Researcher: The target is the mRNA-degrading endonuclease toxin of a MazEF toxin-antitoxin module from Actinomycetes, possibly one domain of it: MTKFARGQVWRADVPFNDEPAAGKYRPVVVIGISKFGNDEDGVLLVVPVTSFGDGGSPRNGDVVIDDHSQAGLKGRSWARARRLWGLSPRALDAQKGSTGTVSPEVMSAILTEVEKLF

The starting nanobody, numbered sequentially along its chain, is: QVQLVESGGGLVQAGGSLRLSCAASGFTSGIIVMHWYRQAPGKEREWVAAIMSKSGDTHYADSVKGRFTISRDNAKNTVYLQMNSLKPEDTAVYYCNVFVLSRGLYVGDYWGQGTQVTVSA

Predicted complex (target, then binder):
């Protein structure tokens, strides 16, 4: 039984401060799962999300999320696809589940931008 | 052909240090995450540490935080695990693993052969 899936949106403390107005506790999109047995072990591959209402703006490589209600986001947002990082599943222990999912079109766009890192 | 080769294991007294290496070769796809795992006799394989290949961000299992450091030499496609303050419970075969992007898929089934670490009391 798998708790996590690609496209899910969770909230997490991000380990960088590239959008100071948005703070460090932000939505993240799960784009990959490096699983090692149970759901507590491994690395979730995630990209951070920022709301337009938080006062920032997208940069080159960011992916706008216009279908924000499906993702459980209160308003129009962007994913910083090129800020891919690994998240311990245990960092999400306090949450009952994901807040929603991004559309397949948004997920495809995120993966396209992630591929450019490599 | 893809290869992961671990080295640096051995026998060490409790409180000692070892540095493990994992050399990755033959990969044509981007390596996204490099990992260390370990498996003690009679136990399930457990995750130890991870490093994101691009950002360099690191993550550790609680049992090794403060004692182990994962690092990467980007030029050599090599990942290291510096293990300090070793305890008998760190005794295990240590495995390198990589997670790659291949043809639009995230694939994490590339493993090395393992290197034995034995910590005596």
């Amino acid at each position: 039984m798998t708790k996590f899936a690609r496209g899910q949106v969770w909230r997490a403390d991000v380990p960088f401060n590239d959008e100071p107005a948005a703070g460090k506790y932000r939505p993240v999109v799960v784009i990959g799962i490096s699983k090692f047995g149970n759901d507590e072990d491994g690395v979730l591959l995630v990209v951070p999300v920022t709301s337009f209402g938080d006062g920032g703006s997208p940069r080159n490589g960011d992916v706008v999320i216009d279908d924000h209600s499906q993702a459980g986001l209160k308003g129009r947002s962007w994913a910083r696809a090129r800020r891919l990082w690994g998240l311990s599943p245990r960092a999400l222990d306090a949450q009952k589940g994901s807040t929603g999912t991004v559309s397949p079109e948004v997920m495809s766009a995120i993966l396209t931008e992630v591929e450019k890192l490599f | 052909q893809v290869q992961l080769v671990e080295s640096g294991g051995g026998l060490v007294q409790a409180g000692g240090s070892l540095r493990l290496s994992c050399a990755a070769s033959g990969f044509t796809s981007g390596i996204i995450v490099m990992h260390w795992y370990r498996q003690a006799p009679g136990k399930e394989r457990e995750w130890v540490a991870a490093i994101m290949s691009k950002s360099g961000d690191t993550h550790y299992a609680d049992s090794v935080k403060g004692r182990f450091t994962i690092s990467r030499d980007n030029a050599k496609n090599t990942v290291y695990l510096q293990m300090n303050s070793l305890k008998p419970e760190d005794t295990a075969v240590y495995y390198c693993n990589v997670f790659v992007l291949s043809r639009g898929l995230y694939v994490g089934d590339y493993w090395g052969q393992g290197t034995q670490v034995t910590v005596s009391a």

Modeller: All structures and binding outcomes here are computed, not measured.

Researcher: The first trial is p.Ser102Ala in the binder's CDR3. The starting design has no reliable pose, so Ser102 has no assignable contacts. Does the mutation tend to improve or spoil predicted binding?

Modeller: It improves predicted binding greatly, and the variant becomes the template. Ala102 only grazes the target's Glu115, too little to explain the gain. Removing the hydroxyl may help CDR3 settle into a shape that fits.

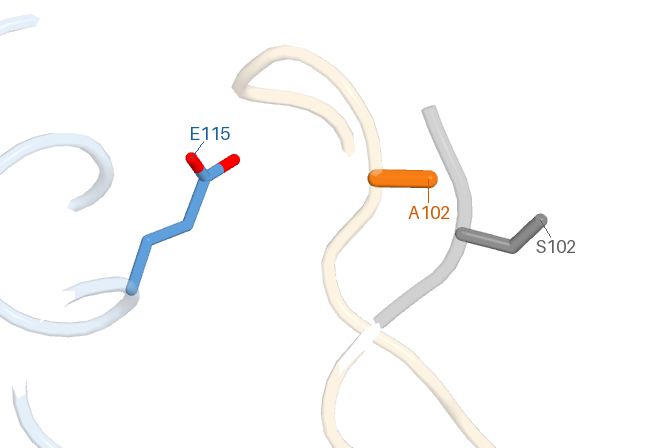
Binder mutation p.Ser102Ala near target Glu115, with the old side chain gray, the new one orange and target residues blue. The close-ups each come from a single predicted structure, whose polar contacts are dashed; the text counts only contacts that most of the models share.

Researcher: Next come p.Leu101Ile and p.Arg103Asn together in CDR3. Leu101 rests on the target's helical Leu111, Val114 and Glu115, and Arg103 makes a backbone hydrogen bond to Glu115. Is the variant modelled as tighter or looser than the template?

Modeller: Tighter in the model, so both mutations enter the template. Ile101 and Asn103 keep those contacts, and the binder's Tyr106 now lies against target Arg6. Isoleucine may fit the helix more snugly, or removing a positive charge may ease the approach to Arg6, but neither mutation can be credited alone.

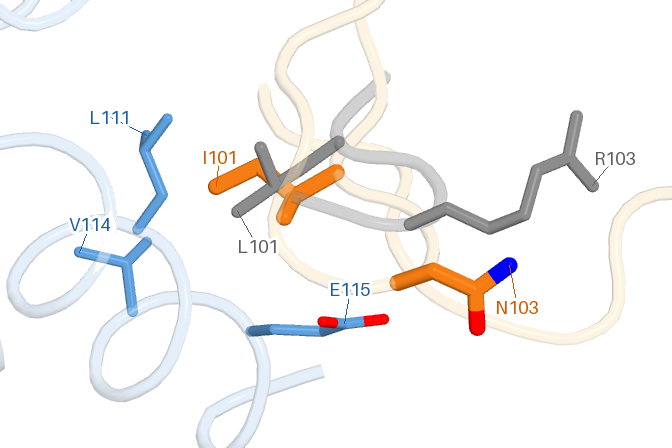
Mutations p.Leu101Ile and p.Arg103Asn with target Leu111, Val114 and Glu115.

Researcher: The binder's Val33, in CDR1, just brushes Leu45 on a target strand. With p.Val33Leu, would predicted binding get stronger?

Modeller: No, it is predicted to weaken, and Val33 stays. Leu33 does pack against Leu45, and binder Met52 reaches target Leu84, but binder Asp62 ends up near target Asp41. The longer side chain may nudge the nanobody into a position where repulsion between those acids outweighs the added packing.

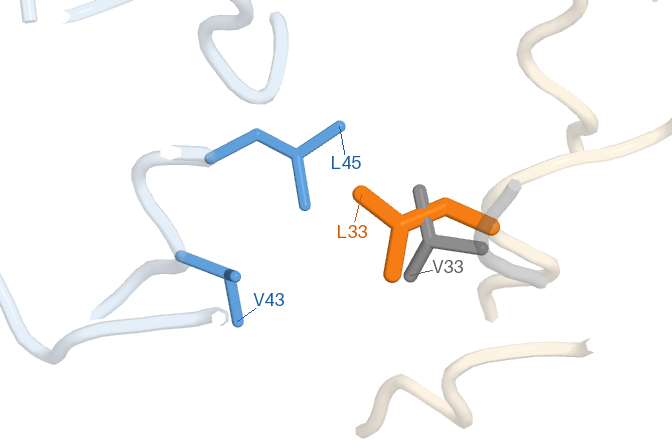
Mutation p.Val33Leu with target Val43 and Leu45.

Researcher: The binder's Met52, in CDR2, lies across the target's strand residues Leu45, Trp85 and Gly86. Which predicted label fits p.Met52Tyr: beneficial, detrimental or neutral?

Modeller: Strongly detrimental, by prediction, so the template keeps Met52. The variant has no dependable placement on the target. Methionine can bend to follow a hydrophobic surface, whereas a rigid ring with a polar tip probably cannot occupy the same space.

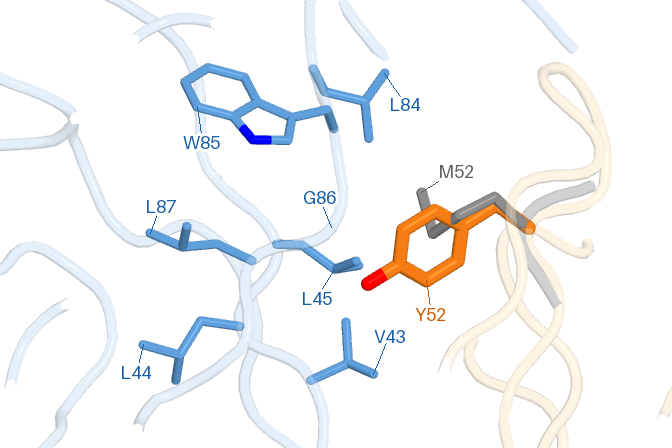
Mutation p.Met52Tyr, overlaid on the earlier design's pose, with target residues including Leu45, Trp85 and Gly86.

Researcher: In CDR1, the binder's Ile32 leans on target Phe118. Would p.Ile32Trp make the expected binding worse or better?

Modeller: The expected binding is far worse, and Ile32 remains. No convincing pose emerges. Pairing two aromatic residues can be favorable, but tryptophan's double ring is probably too large for the space beside Phe118.

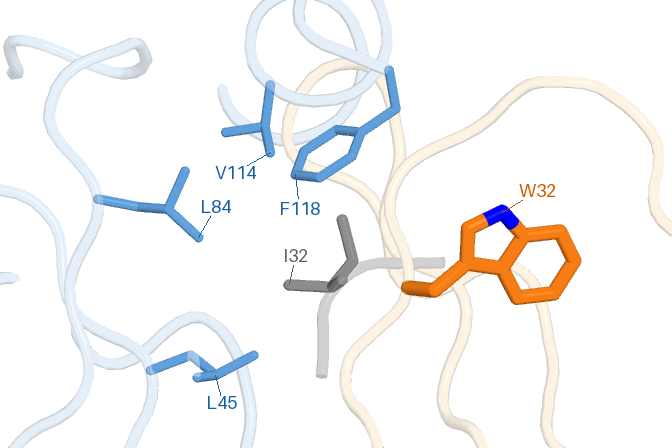
Mutation p.Ile32Trp, overlaid on the earlier design's pose, with target Leu45, Leu84, Val114 and Phe118.

Researcher: The binder's Asp109, in CDR3, forms a salt bridge with Lys35 in a target loop. Is p.Asp109Glu a predicted improvement over the template?

Modeller: No, it is a large predicted step backward and is dropped. Glu109 hardly meets Lys35. Binder Tyr106 loses its packing on target Gly32 and Leu45, while binder Met52 gains target Leu84. The charge is unchanged, so the extra methylene probably misplaces the carboxylate or disturbs the base of CDR3.

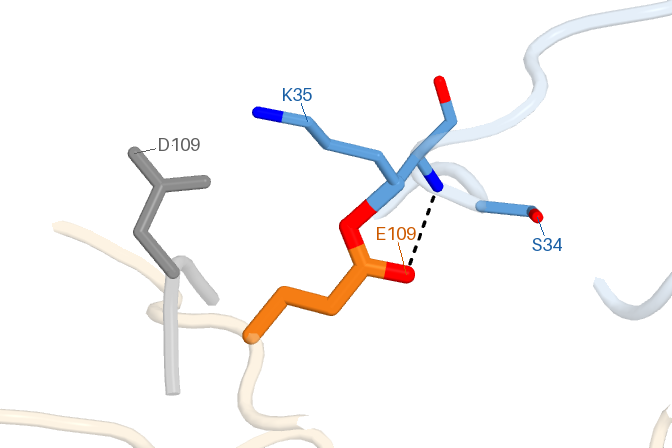
Mutation p.Asp109Glu with target Ser34 and Lys35.

Researcher: The binder's Ile101 sits against target Leu111, Val114 and Glu115. Does p.Ile101Tyr tend to help or spoil modelled binding?

Modeller: It spoils modelled binding badly, so Ile101 stays. The pose moves, and Tyr101 keeps only Glu115 of the three. Binder Asn103 loses its backbone hydrogen bond to Glu115, though binder Met52 picks up target Leu84. The ring seems too bulky for the hydrophobic patch and may push CDR3 off it.

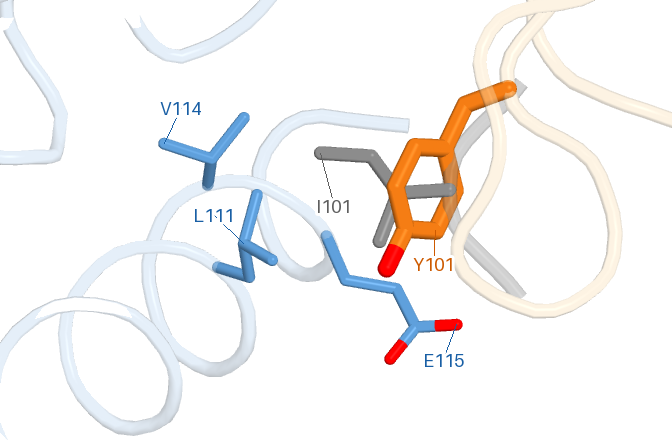
Mutation p.Ile101Tyr with target Leu111, Val114 and Glu115.

Researcher: The binder's Ser29, in CDR1, has no lasting contact with the target. Is the p.Ser29Gly variant predicted to be tighter or looser?

Modeller: Neither; predicted affinity roughly matches the template, which stays as it is. Gly29 skims target Glu115, and this position seems peripheral. Binder Tyr106 again loses target Gly32 and Leu45, so that loss alone probably does not account for the cost of p.Asp109Glu.

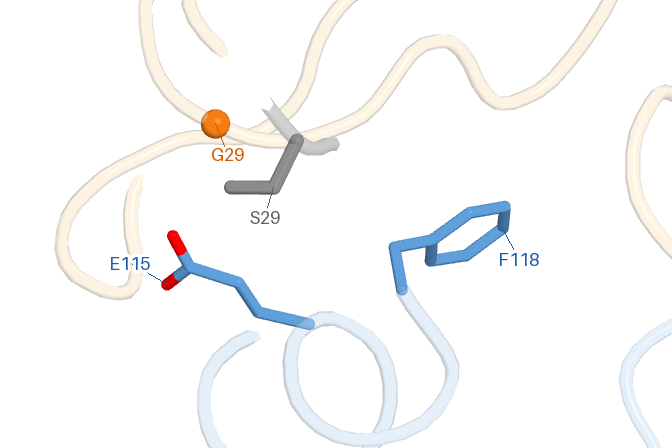
Mutation p.Ser29Gly with target Glu115 and Phe118.

Researcher: Also in CDR1, the binder's Ile31 makes only glancing contact with target Phe118. If it carried p.Ile31Phe, would binding be expected to strengthen?

Modeller: No, it is expected to weaken, and the mutation is left out. Phe31 is just as marginal against Phe118, so the contacts do not explain the decline. The ring might alter how CDR1 folds.

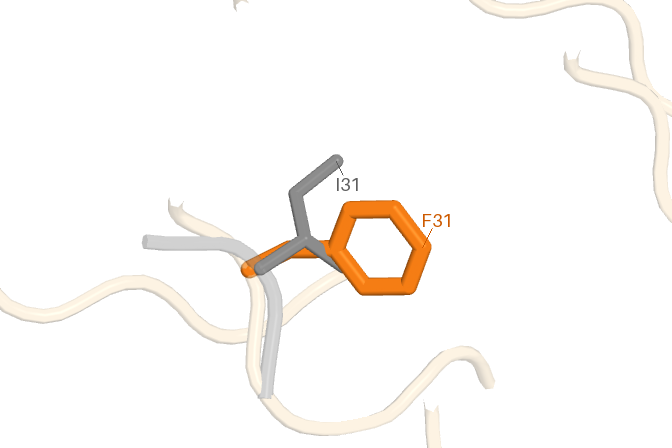
Mutation p.Ile31Phe, with no target residue near enough to be drawn.

Researcher: Its CDR1 neighbor Gly30 also only grazes target Phe118. Is p.Gly30Tyr modelled as beneficial, detrimental or neutral?

Modeller: Detrimental in the model, so Gly30 is kept. Tyr30 packs against target Glu115. Binder Met52 and Phe99 gain target Leu84 and Leu45 respectively, and binder Gly104 makes a backbone hydrogen bond to target Ser108. However, binder Ile101 loses target Val114, and binder Tyr106 loses target Gly32 and Leu45. The added ring appears to unseat CDR3, which the new contacts do not make up for.

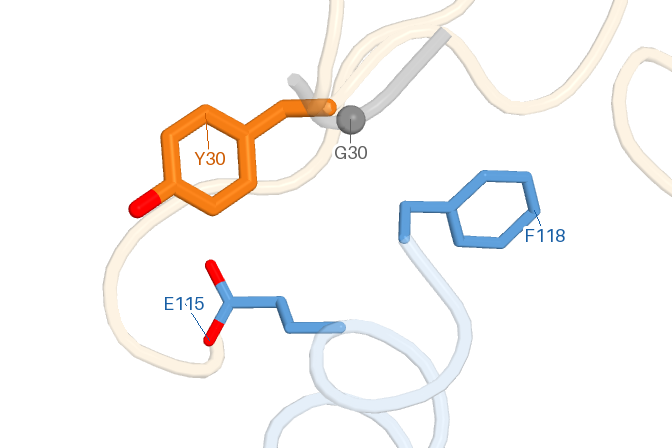
Mutation p.Gly30Tyr with target Glu115 and Phe118.

Researcher: In CDR3, the binder's Phe99 rests against Ser34 in a target loop. Would p.Phe99Ser make predicted binding worse or better?

Modeller: Better, as predicted, and it joins the template. Ser99 has no persistent target contact, so the benefit is presumably indirect. A large hydrophobic ring is a poor partner for a small polar serine, and removing it may let the surrounding residues sit closer.

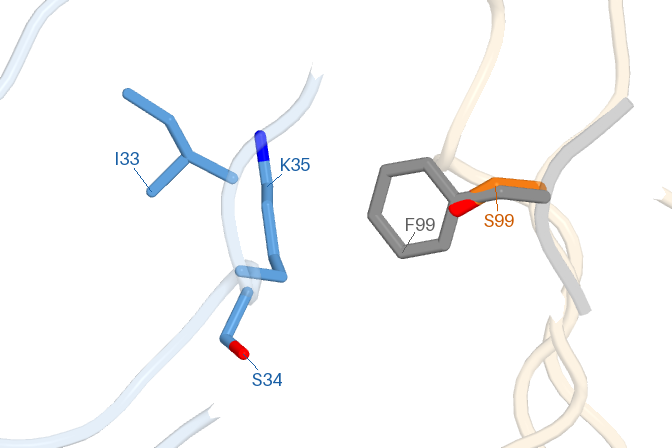
Mutation p.Phe99Ser with target Ile33, Ser34 and Lys35.

Researcher: In this template, binder Ile101 still contacts target Leu111, Val114 and Glu115. Is p.Ile101Thr a computed improvement?

Modeller: No, computed binding takes a large step backward, and Ile101 is retained. The variant lacks a well-defined pose. Threonine branches like isoleucine but is smaller and polar, so it likely covers Leu111 and Val114 poorly. Together with the tyrosine result, this suggests that both size and hydrophobicity matter.

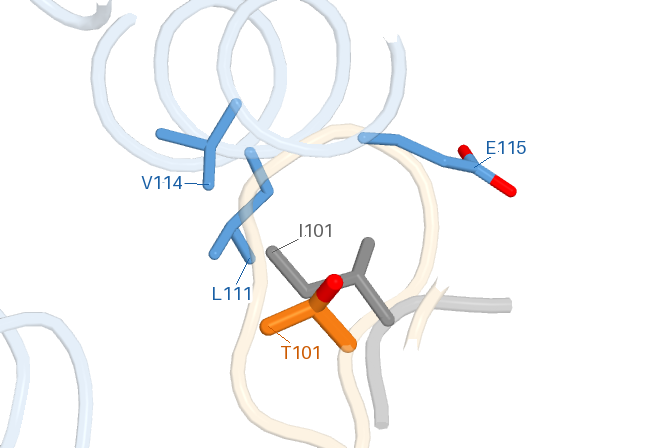
Mutation p.Ile101Thr, overlaid on the earlier design's pose, with target Leu111, Val114 and Glu115.

Researcher: Now take p.Asn103Phe with p.Tyr106Asp, both in CDR3. Asn103 has its backbone hydrogen bond to target Glu115. Tyr106 packs against target Arg6, Gly32 and Leu111 and hydrogen-bonds to the backbone of target Ile33. Does the pair tend to improve or spoil predicted binding?

Modeller: It spoils predicted binding, and neither mutation is kept. Phe103 preserves the backbone bond, while Asp106 trades tyrosine's contacts for a salt bridge with Arg6. Binder Ile32 gains packing on target Leu45, as do binder Tyr37 and Asp109 on target Lys35. One salt bridge may be poor compensation for a ring that both packs and hydrogen-bonds, though Phe103 could share the blame.

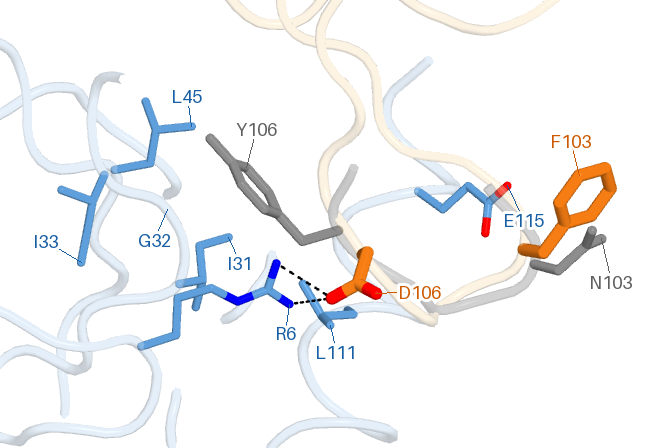
Mutations p.Asn103Phe and p.Tyr106Asp with target residues including Arg6, Gly32, Ile33, Leu111 and Glu115.

Researcher: In CDR1, p.Gly30Ser comes with p.Ile32Phe. Gly30 brushes target Phe118, and Ile32 packs against it. Is this variant modelled as tighter or looser?

Modeller: Much looser in the model, so the template is unchanged. No trustworthy pose is found. Phenylalanine may crowd position 32, as tryptophan seems to, or position 30 may need glycine's small size and flexibility. This trial cannot separate the two.

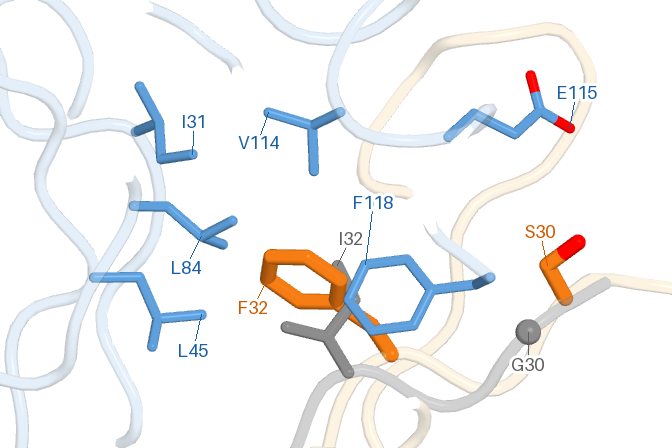
Mutations p.Gly30Ser and p.Ile32Phe with target residues including Leu45, Val114, Glu115 and Phe118.

Researcher: Consider p.Ile101Phe, replacing the binder isoleucine that lies on target Leu111, Val114 and Glu115. Would predicted binding get stronger?

Modeller: No, it is predicted to weaken sharply, and Ile101 stays. The variant finds no reliable position on the target. Phenylalanine lacks tyrosine's hydroxyl yet also fares badly, so hydrophobicity alone seems insufficient. The site appears to need a medium-sized aliphatic side chain.

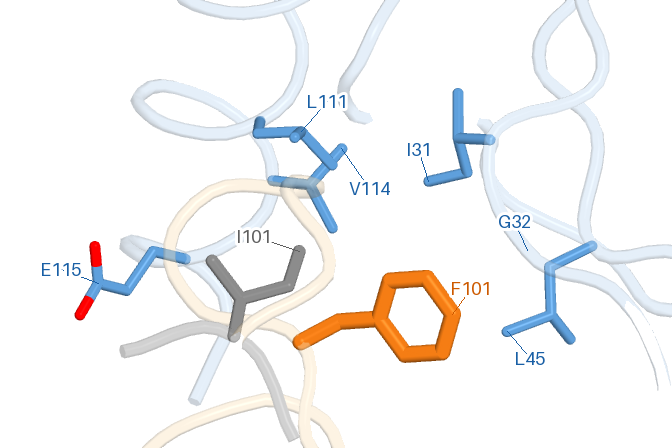
Mutation p.Ile101Phe, overlaid on the earlier design's pose, with target residues including Leu111, Val114 and Glu115.

Researcher: In the current template, binder Asp109 only lightly touches target Lys35. Is p.Asp109Tyr predicted to be beneficial, detrimental or neutral?

Modeller: The prediction is detrimental, and Asp109 remains. Tyr109 makes no stable target contact, and so small a contact change explains little. Since glutamate also does worse, a short acidic side chain may be what suits both the base of CDR3 and the nearby Lys35.

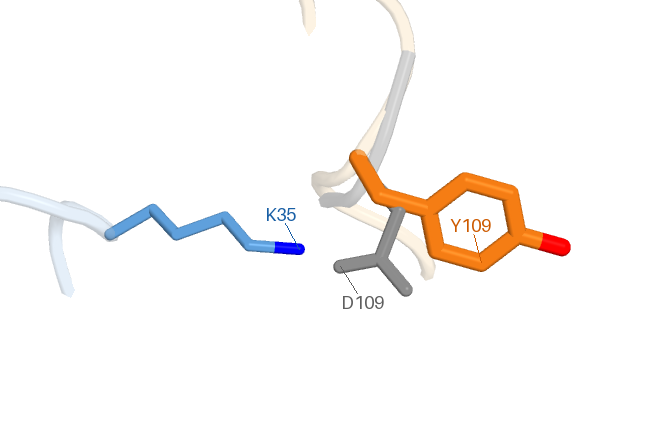
Mutation p.Asp109Tyr with target Lys35.

Researcher: Which design is best overall?

Modeller: The one carrying p.Phe99Ser, p.Leu101Ile, p.Ser102Ala and p.Arg103Asn, all in CDR3. It is predicted to bind far better than the start, with a confidently modelled interface: QVQLVESGGGLVQAGGSLRLSCAASGFTSGIIVMHWYRQAPGKEREWVAAIMSKSGDTHYADSVKGRFTISRDNAKNTVYLQMNSLKPEDTAVYYCNVSVIANGLYVGDYWGQGTQVTVSA

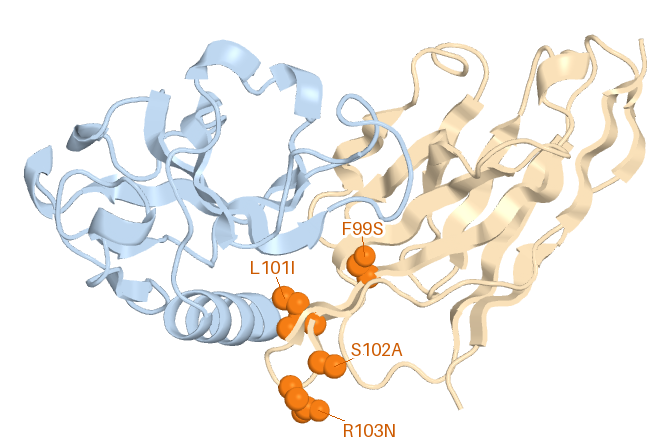
The whole final complex, with the target pale blue, the binder pale orange and side chains that differ from the start as orange spheres.

Researcher: What does this target want from a binder?

Modeller: The predictions favor closely fitted hydrophobic side chains. Binder Ile101 covers the target's helical Leu111, Val114 and Glu115, binder Ile32 meets target Phe118, and binder Val33 and the flexible Met52 share target Leu45, with Met52 extending to Trp85 and Gly86. Binder Tyr106 supplies a ring against target Arg6, Gly32 and Leu111, and a hydrogen bond to the target's Ile33 backbone. Binder Asn103 and Gly104 make backbone hydrogen bonds to target Glu115, a bond that position 103 keeps with all three side chains tried.

Other contacts are untested by mutation. The framework's Tyr37, Arg45 and Trp111 gather around the target's Lys35 and Phe36, and its Trp47 lies on target Asp41 and Gly42. Binder Asp62 forms a salt bridge with target Arg90, while CDR2's Lys54 meets target Phe118 and its His59 meets target Val43 and Gly86.

The predictions also favor small residues at binder positions 99 and 102, glycine at 30 and aspartate at 109. They argue against aromatic rings at 30, 31, 32, 52 and 101, a longer side chain at 33, and a small polar one at 101. On this surface, extra bulk can add contacts while lowering predicted binding.